# Side-chain swaps in a minibinder against a CENP-V/GFA domain protein

The site on this target, a CENP-V/GFA domain-containing protein from Pseudomonadota, posed a mixed chemical problem. Strands bearing charged side chains lay beside proline-rich loops, and covering such a surface means compensating for the water stripped from its polar groups. All structures and outcomes here were computed predictions, untested by experiment.

Target sequence: MRAAMQRPYRLSCHCGEIAIEVDAELSRLVECNCSTCRRSGFLHWKVDAAAVRLLTEKRRMSTYIWRGIGEGHHFCPTCGTAILRSGYPGDRVSLNARCIEGVDVFTLEVDRYDGRNDMPPGPLP

Starting binder, 74 residues: SRRLAELERRLRAAKGAAEVVALMWEYLEEAVELFDAMSDAEFDELFAGLSGAKKDVIREHVVYVQKYWRELQQ

Computed backbone of the complex, before any changes:
Amino acid sequence: MRAAMQRPYRLSCHCGEIAIEVDAELSRLVECNCSTCRRSGFLHWKVDAAAVRLLTEKRRMSTYIWRGIGEGHHFCPTCGTAILRSGYPGDRVSLNARCIEGVDVFTLEVDRYDGRNDMPPGPLP
Amino acid sequence: SRRLAELERRLRAAKGAAEVVALMWEYLEEAVELFDAMSDAEFDELFAGLSGAKKDVIREHVVYVQKYWRELQQ
């Protein structure tokens, strides 16, 4: 019998240098097939930004911004682990559920999103 | 209005989140009016043919478009 972990959840990169705490329901994970997500292996868990507490300073993460879109993809520069994406509409952030400590991602329900073909346009200037 | 009715018709025919979001920007004022008045149940009925992931993306963009429009009115 495997019990689900209770909130808040701890997420960390592989080497442990980056850690965050997330106080939100773990549900409705999404796998996206866009060019960035398919390479990083990012497993989307979207939450309100207010639910996220950085346990390490933000400057310890490196950021990749694809063509100036959003605030970018944040990752550990030491081990390369993708941690979160910010700049989503609606004051949301996307967390990499693969980084949740104590959770086997094979036990989670995952929806698929066709980001390759169904990526919304950006906001107007 | 005629534009609001046209928007609603095109939203019902939309095949994905990208098309819905493009329509929101094309009909900005009408989209804000429509979604401000829309219940969760009405939203789910309008987009019943889309996956939950696509509906979540649309909801995020509704919030952004509503905020953007209101800030323009100030």

Each variant was made from the best design so far, the incumbent, and compared with it. The starting binder could not be placed reliably on the target.

Variant 1. H61R replaced the binder's His61, in helix 5, whose partners were unknown. The swap was predicted to weaken binding. Arg61 had no dependable placement either, so contacts could not explain the loss.

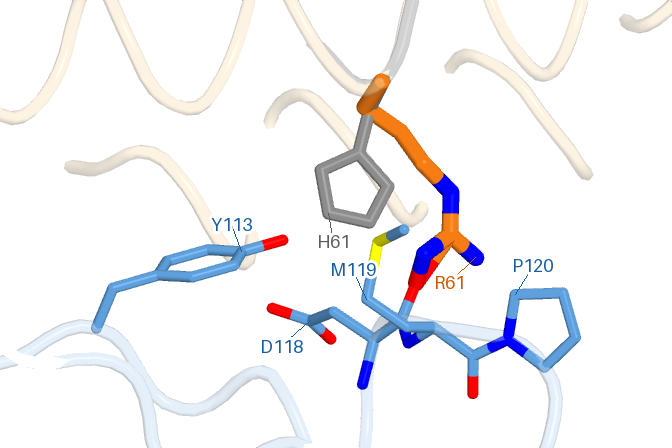
H61R near target Tyr113, Asp118, Met119 and Pro120, with the old binder laid onto the new pose; close-ups show old side chains gray, new ones orange and target residues blue. In every panel, a dashed line is a polar contact in that particular model; the text goes by what most predictions agree on, which may be fewer bonds.

Variant 2. A22D put an acid in place of Ala22 in binder helix 2, also without known partners. It lowered the predicted affinity. The binding geometry remained uncertain, and so did the cause.

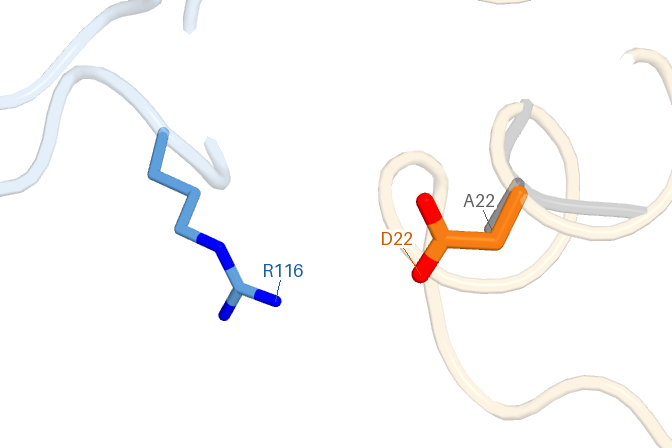
A22D near target Arg116, with the old binder laid onto the new pose.

Variant 3. W25V shrank Trp25 in binder helix 2, and K54N removed the charge of Lys54 in helix 5; neither had established contacts. The variant was predicted to associate less readily than the incumbent. Its position was unresolved, and neither swap could be singled out.

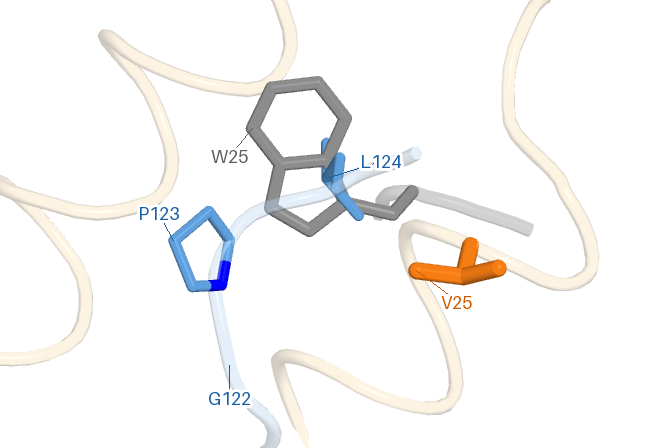
W25V near target Gly122, Pro123 and Leu124.

Variant 4. A17Y placed a large aromatic ring at Ala17 in binder helix 2, whose target neighbours were undefined. By prediction, this was a worse binder. No trustworthy arrangement emerged to suggest why.

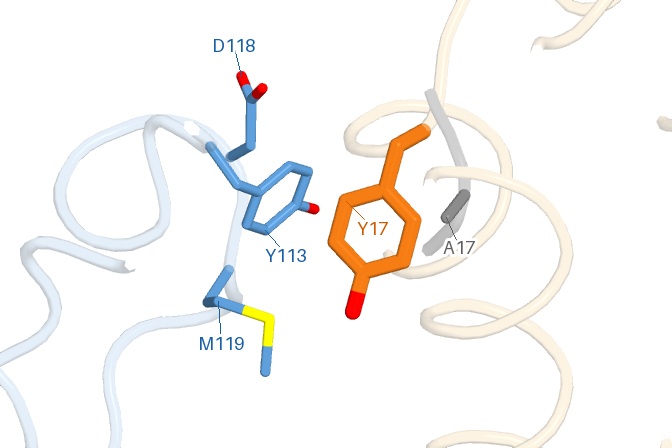
A17Y near target Tyr113, Asp118 and Met119.

Variant 5. G16N, W25R and V57A altered a binder loop, helix 2 and helix 5 respectively, all at positions without assigned contacts. Together they hindered modelled binding. The complex was again too uncertain to interpret, and the start remained the incumbent.

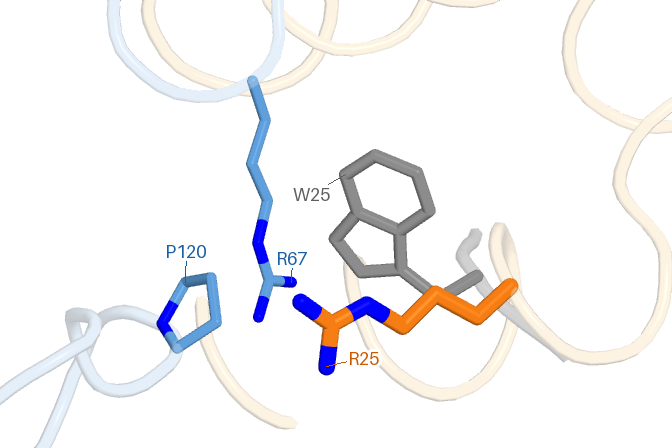
W25R near target Arg67 and Pro120, with the old binder laid onto the new pose.

Variant 6. G52R and K54R put arginines at Gly52 and Lys54 in binder helix 5, neither of which had known partners. The pair was predicted to strengthen binding greatly and was carried forward. In a now well-defined complex, binder Arg54 formed a salt bridge with target Asp118. Binder Arg52 formed one with target Asp111, although it also lay against the target's like-charged Arg28. Pairing with these acids plausibly anchored the helix, but the swaps' shares were not separated.

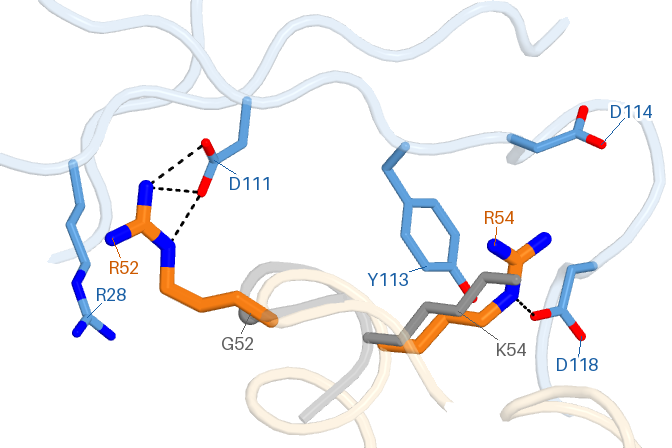
K54R and G52R near target Arg28, Asp111, Tyr113, Asp114 and Asp118.

Variant 7. R54Q neutralized binder Arg54, the partner of target Asp118, while V57A trimmed Val57, which rested on target Tyr113 and Pro120. The variant was predicted to associate far less readily than the incumbent. It no longer had a reliable placement, perhaps because charge pairing and nonpolar packing were removed together.

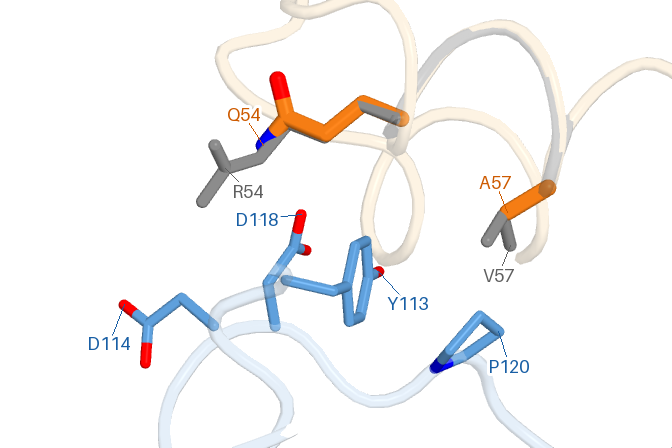
V57A and R54Q laid onto the earlier design's pose, near target Tyr113, Asp114, Asp118 and Pro120.

Variant 8. W25R and H61E introduced charges at binder Trp25, which touched target Pro123, and His61, which touched target Pro89 and Pro120. The prediction was a far worse binder, with no settled position. Proline rings offer a charge little compensation for lost water, which may have counted against either swap.

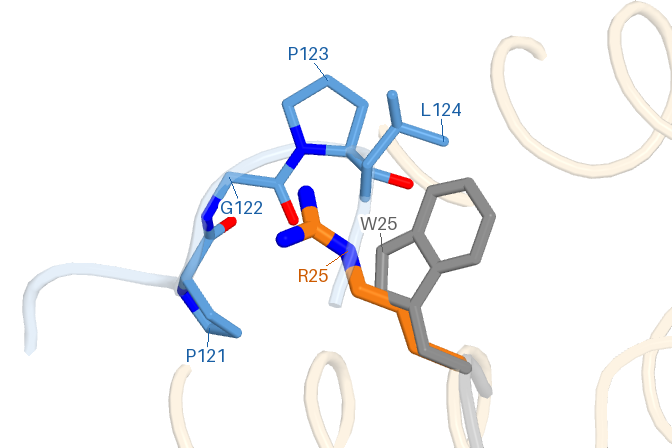
W25R laid onto the earlier design's pose, near target Pro121, Gly122, Pro123 and Leu124.

Variant 9. A53V enlarged Ala53 in binder helix 5, which only grazed target Asp111, Arg112 and Tyr113. The swap helped predicted binding and joined the incumbent. Val53 nestled against target Val30, Asp111 and Tyr113, so its branched side chain probably filled space over the strands that alanine had left open.

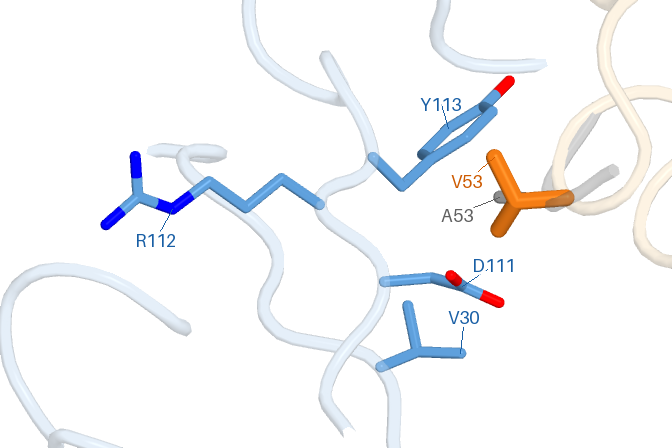
A53V near target Val30, Asp111, Arg112 and Tyr113.

Variant 10. A22G and Y68R changed binder Ala22, which brushed target Pro121, and Tyr68 in helix 5, which leaned on target Pro123. They were predicted to leave binding about the same and were not kept. Gly22 still skimmed Pro121, while Arg68 made no lasting contact, suggesting that both positions were peripheral.

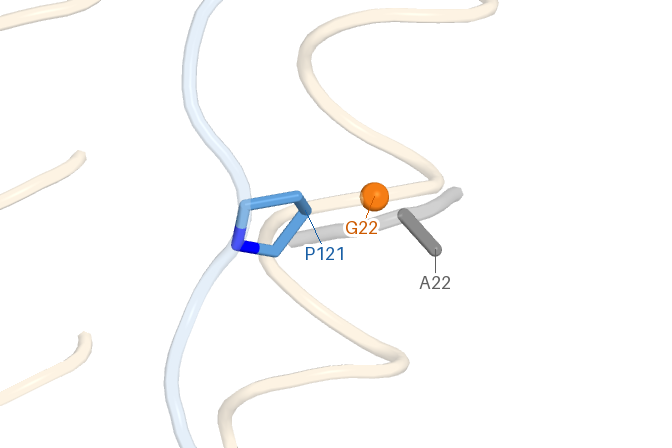
A22G near target Pro121.

Variant 11. A17H, V21I and W25L all fell in binder helix 2. Ala17 had made a backbone hydrogen bond to target Asp118, and Val21 had covered target Pro120 and Pro121. Trp25 had lain along target Pro121 through Leu124, hydrogen-bonding to the backbone of Pro121 and Gly122. The swaps sharply lowered predicted affinity. The binder shifted: His17 hydrogen-bonded to target Tyr113 and the Asp118 backbone, Ile21 kept only Pro121, and Leu25 met target Pro125. Binder Ala18 also lost its hold on Asp118, and Arg54 its packing on Tyr113. Leucine lacks tryptophan's broad ring and side-chain hydrogen-bond donor, a possible cause, though any of the swaps could have contributed.

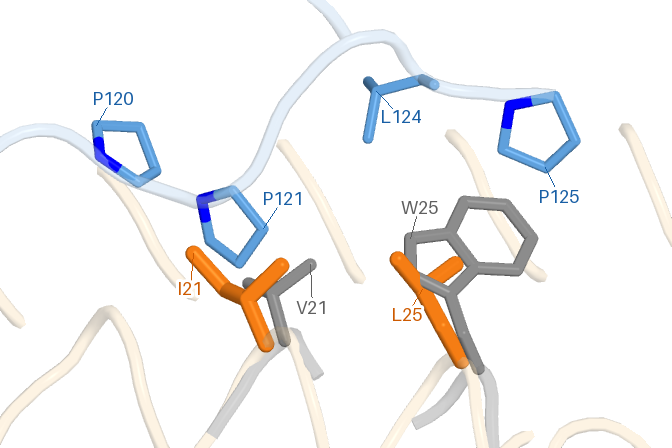
W25L and V21I near target Pro120, Pro121, Leu124 and Pro125, with the old binder laid onto the new pose.

Variant 12. W25R, R52E and Y68R replaced binder Trp25 on the target's proline-rich loop, Arg52 beside target Arg28 and Asp111, and Tyr68 on target Pro123. The variant was predicted to associate much less readily than the incumbent. Arg25 touched only target Leu124, Glu52 had no steady partner, and Arg68 hydrogen-bonded to the backbone of target Pro125. Binder Val57 also left target Pro120. Since Y68R had been tolerated in variant 10, the lost tryptophan or the reversed charge seemed the likelier cause.

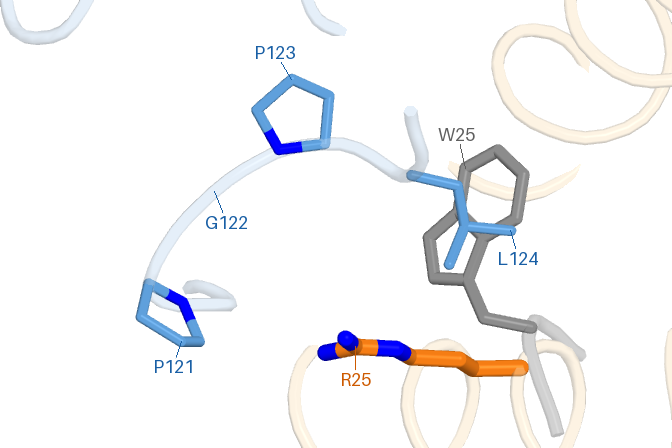
W25R near target Pro121, Gly122, Pro123 and Leu124.

Variant 13. E19S, R54K and Y68M changed binder Glu19 in helix 2, which just reached target Asp118; Arg54, which paired with Asp118 and lay on target Tyr113; and Tyr68, on target Pro123. The computed result was a worse binder. Ser19 had no stable contact, Met68 retained Pro123, and Lys54 kept Tyr113 but lost the salt bridge. Arginine's longer reach and forked tip may therefore have mattered beyond charge alone, although that swap was not isolated.

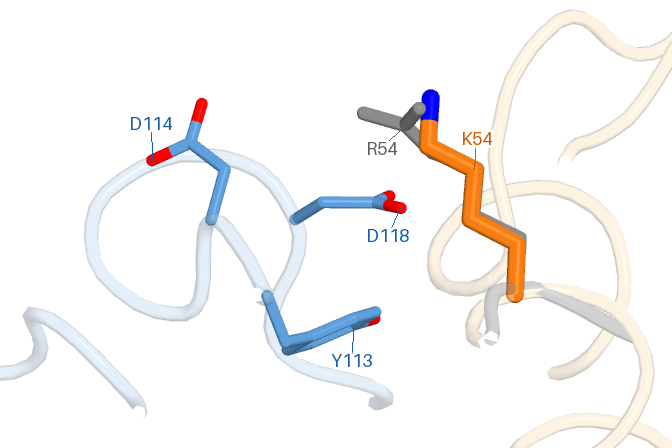
R54K near target Tyr113, Asp114 and Asp118.

Variant 14. A18Y and V21L enlarged binder Ala18, which sat against target Asp118 with a backbone hydrogen bond, and Val21, on target Pro120 and Pro121. In helix 5, E60V replaced Glu60, the salt-bridge partner of target Lys46 and Arg92. Together they severely hindered modelled binding, and the binder could no longer be placed with confidence. Crowding along helix 2 and lost charge pairing were both plausible reasons.

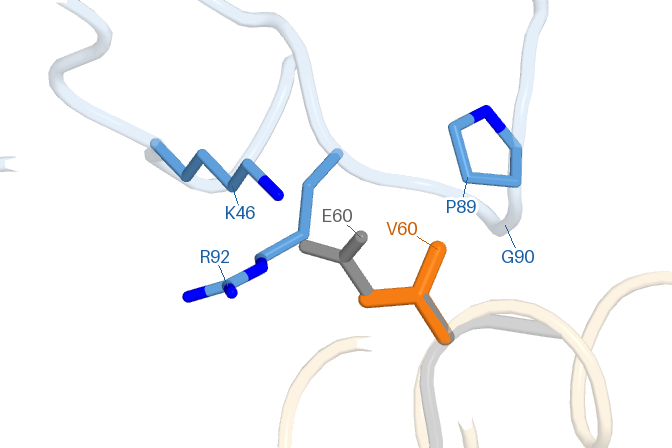
E60V laid onto the earlier design's pose, near target Lys46, Pro89, Gly90 and Arg92.

Variant 15. R52A, H61W and Y64E all fell in binder helix 5. Arg52 had paired with target Asp111 while abutting target Arg28. His61 had hydrogen-bonded to target Tyr88 and touched it, Pro89 and Pro120, while Tyr64 had covered target Tyr88, Gly90 and Pro123. The set was predicted to strengthen binding and was carried forward. Ala52 made no regular contact, Trp61 lay against Pro89 and Pro120, and Glu64 touched Pro89. Target Arg92 gained a salt bridge from binder Asp56 and packing from binder Glu60. Relief of repulsion near Arg28, a broader ring on the prolines or the new charge pair could each have helped.

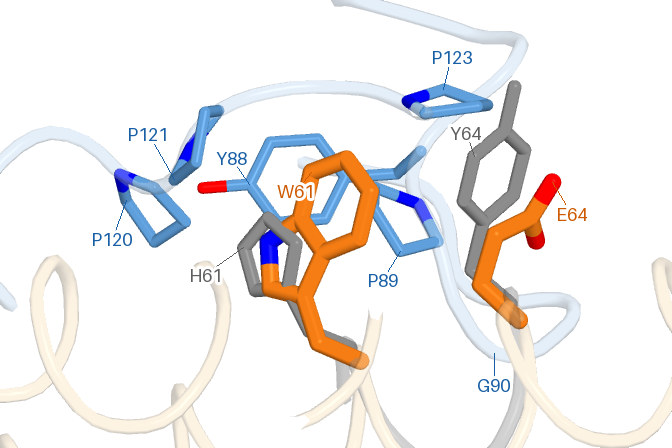
H61W and Y64E near target Tyr88, Pro89, Gly90, Pro120, Pro121 and Pro123.

Variant 16. R54S shortened binder Arg54, which lay on target Tyr113 and paired with target Asp118. It lowered the predicted affinity. Ser54 scarcely reached either residue. Made alone, this swap supported the inference that arginine contributed through its length and charge.

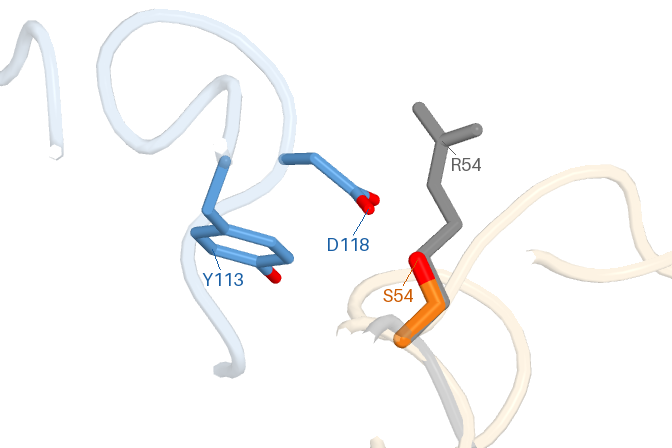
R54S near target Tyr113 and Asp118.

Variant 17. V21E put an acid at binder Val21, which rested on target Pro120 and Pro121. The variant was predicted to associate far less readily than the incumbent. No dependable complex remained, probably because burying a carboxylate against nonpolar rings was costly.

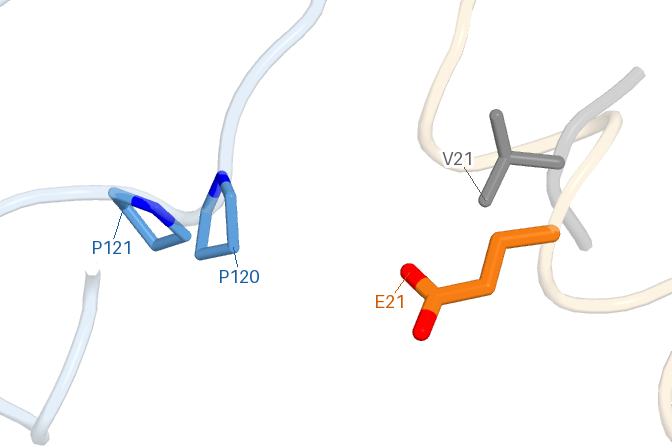
V21E near target Pro120 and Pro121.

The best design overall was variant 15, predicted to bind far better than the start and with a confidently modelled interface. Its net swaps were G52A, A53V, K54R, H61W and Y64E.

Final sequence: SRRLAELERRLRAAKGAAEVVALMWEYLEEAVELFDAMSDAEFDELFAGLSAVRKDVIREWVVEVQKYWRELQQ

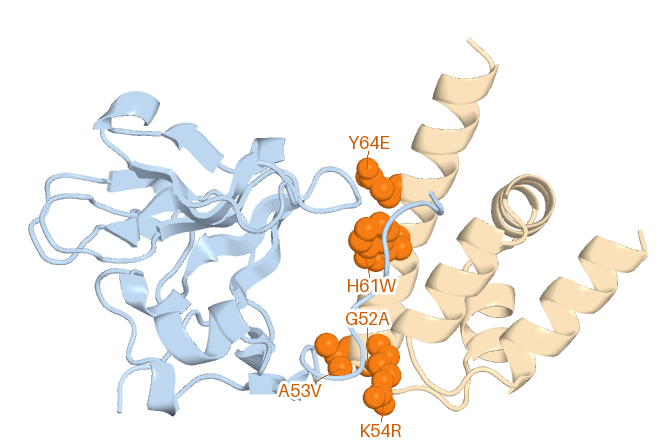
The whole final complex, with the target pale blue, the binder pale orange and side chains that differ from the start as orange spheres.

The predictions favored a nonpolar centre bordered by matched charges. In binder helix 2, that meant valine at 21 and tryptophan at 25 on the target's Pro120 to Leu124 loop, with small residues at 17 and 18 making backbone hydrogen bonds to target Asp118. In helix 5, it meant valines at 53 and 57 against target Tyr113, and an aromatic ring at 61 on target Pro89 and Pro120. Around these, binder Arg54 paired with target Asp118, Glu60 with target Lys46 and Arg92, Asp56 with target Arg92, and Lys67 with target Asp91.

Single swaps gave the clearest support for binder Val21, Val53 and Arg54; the other preferences rested mostly on grouped swaps or modelled contacts. The contacts made from positions 52 and 68 appeared dispensable. The predictions favored keeping charges away from the proline-facing positions 21, 25 and 61, and avoiding added bulk at 17 and 18, a shorter side chain at 54 or loss of the acid at 60.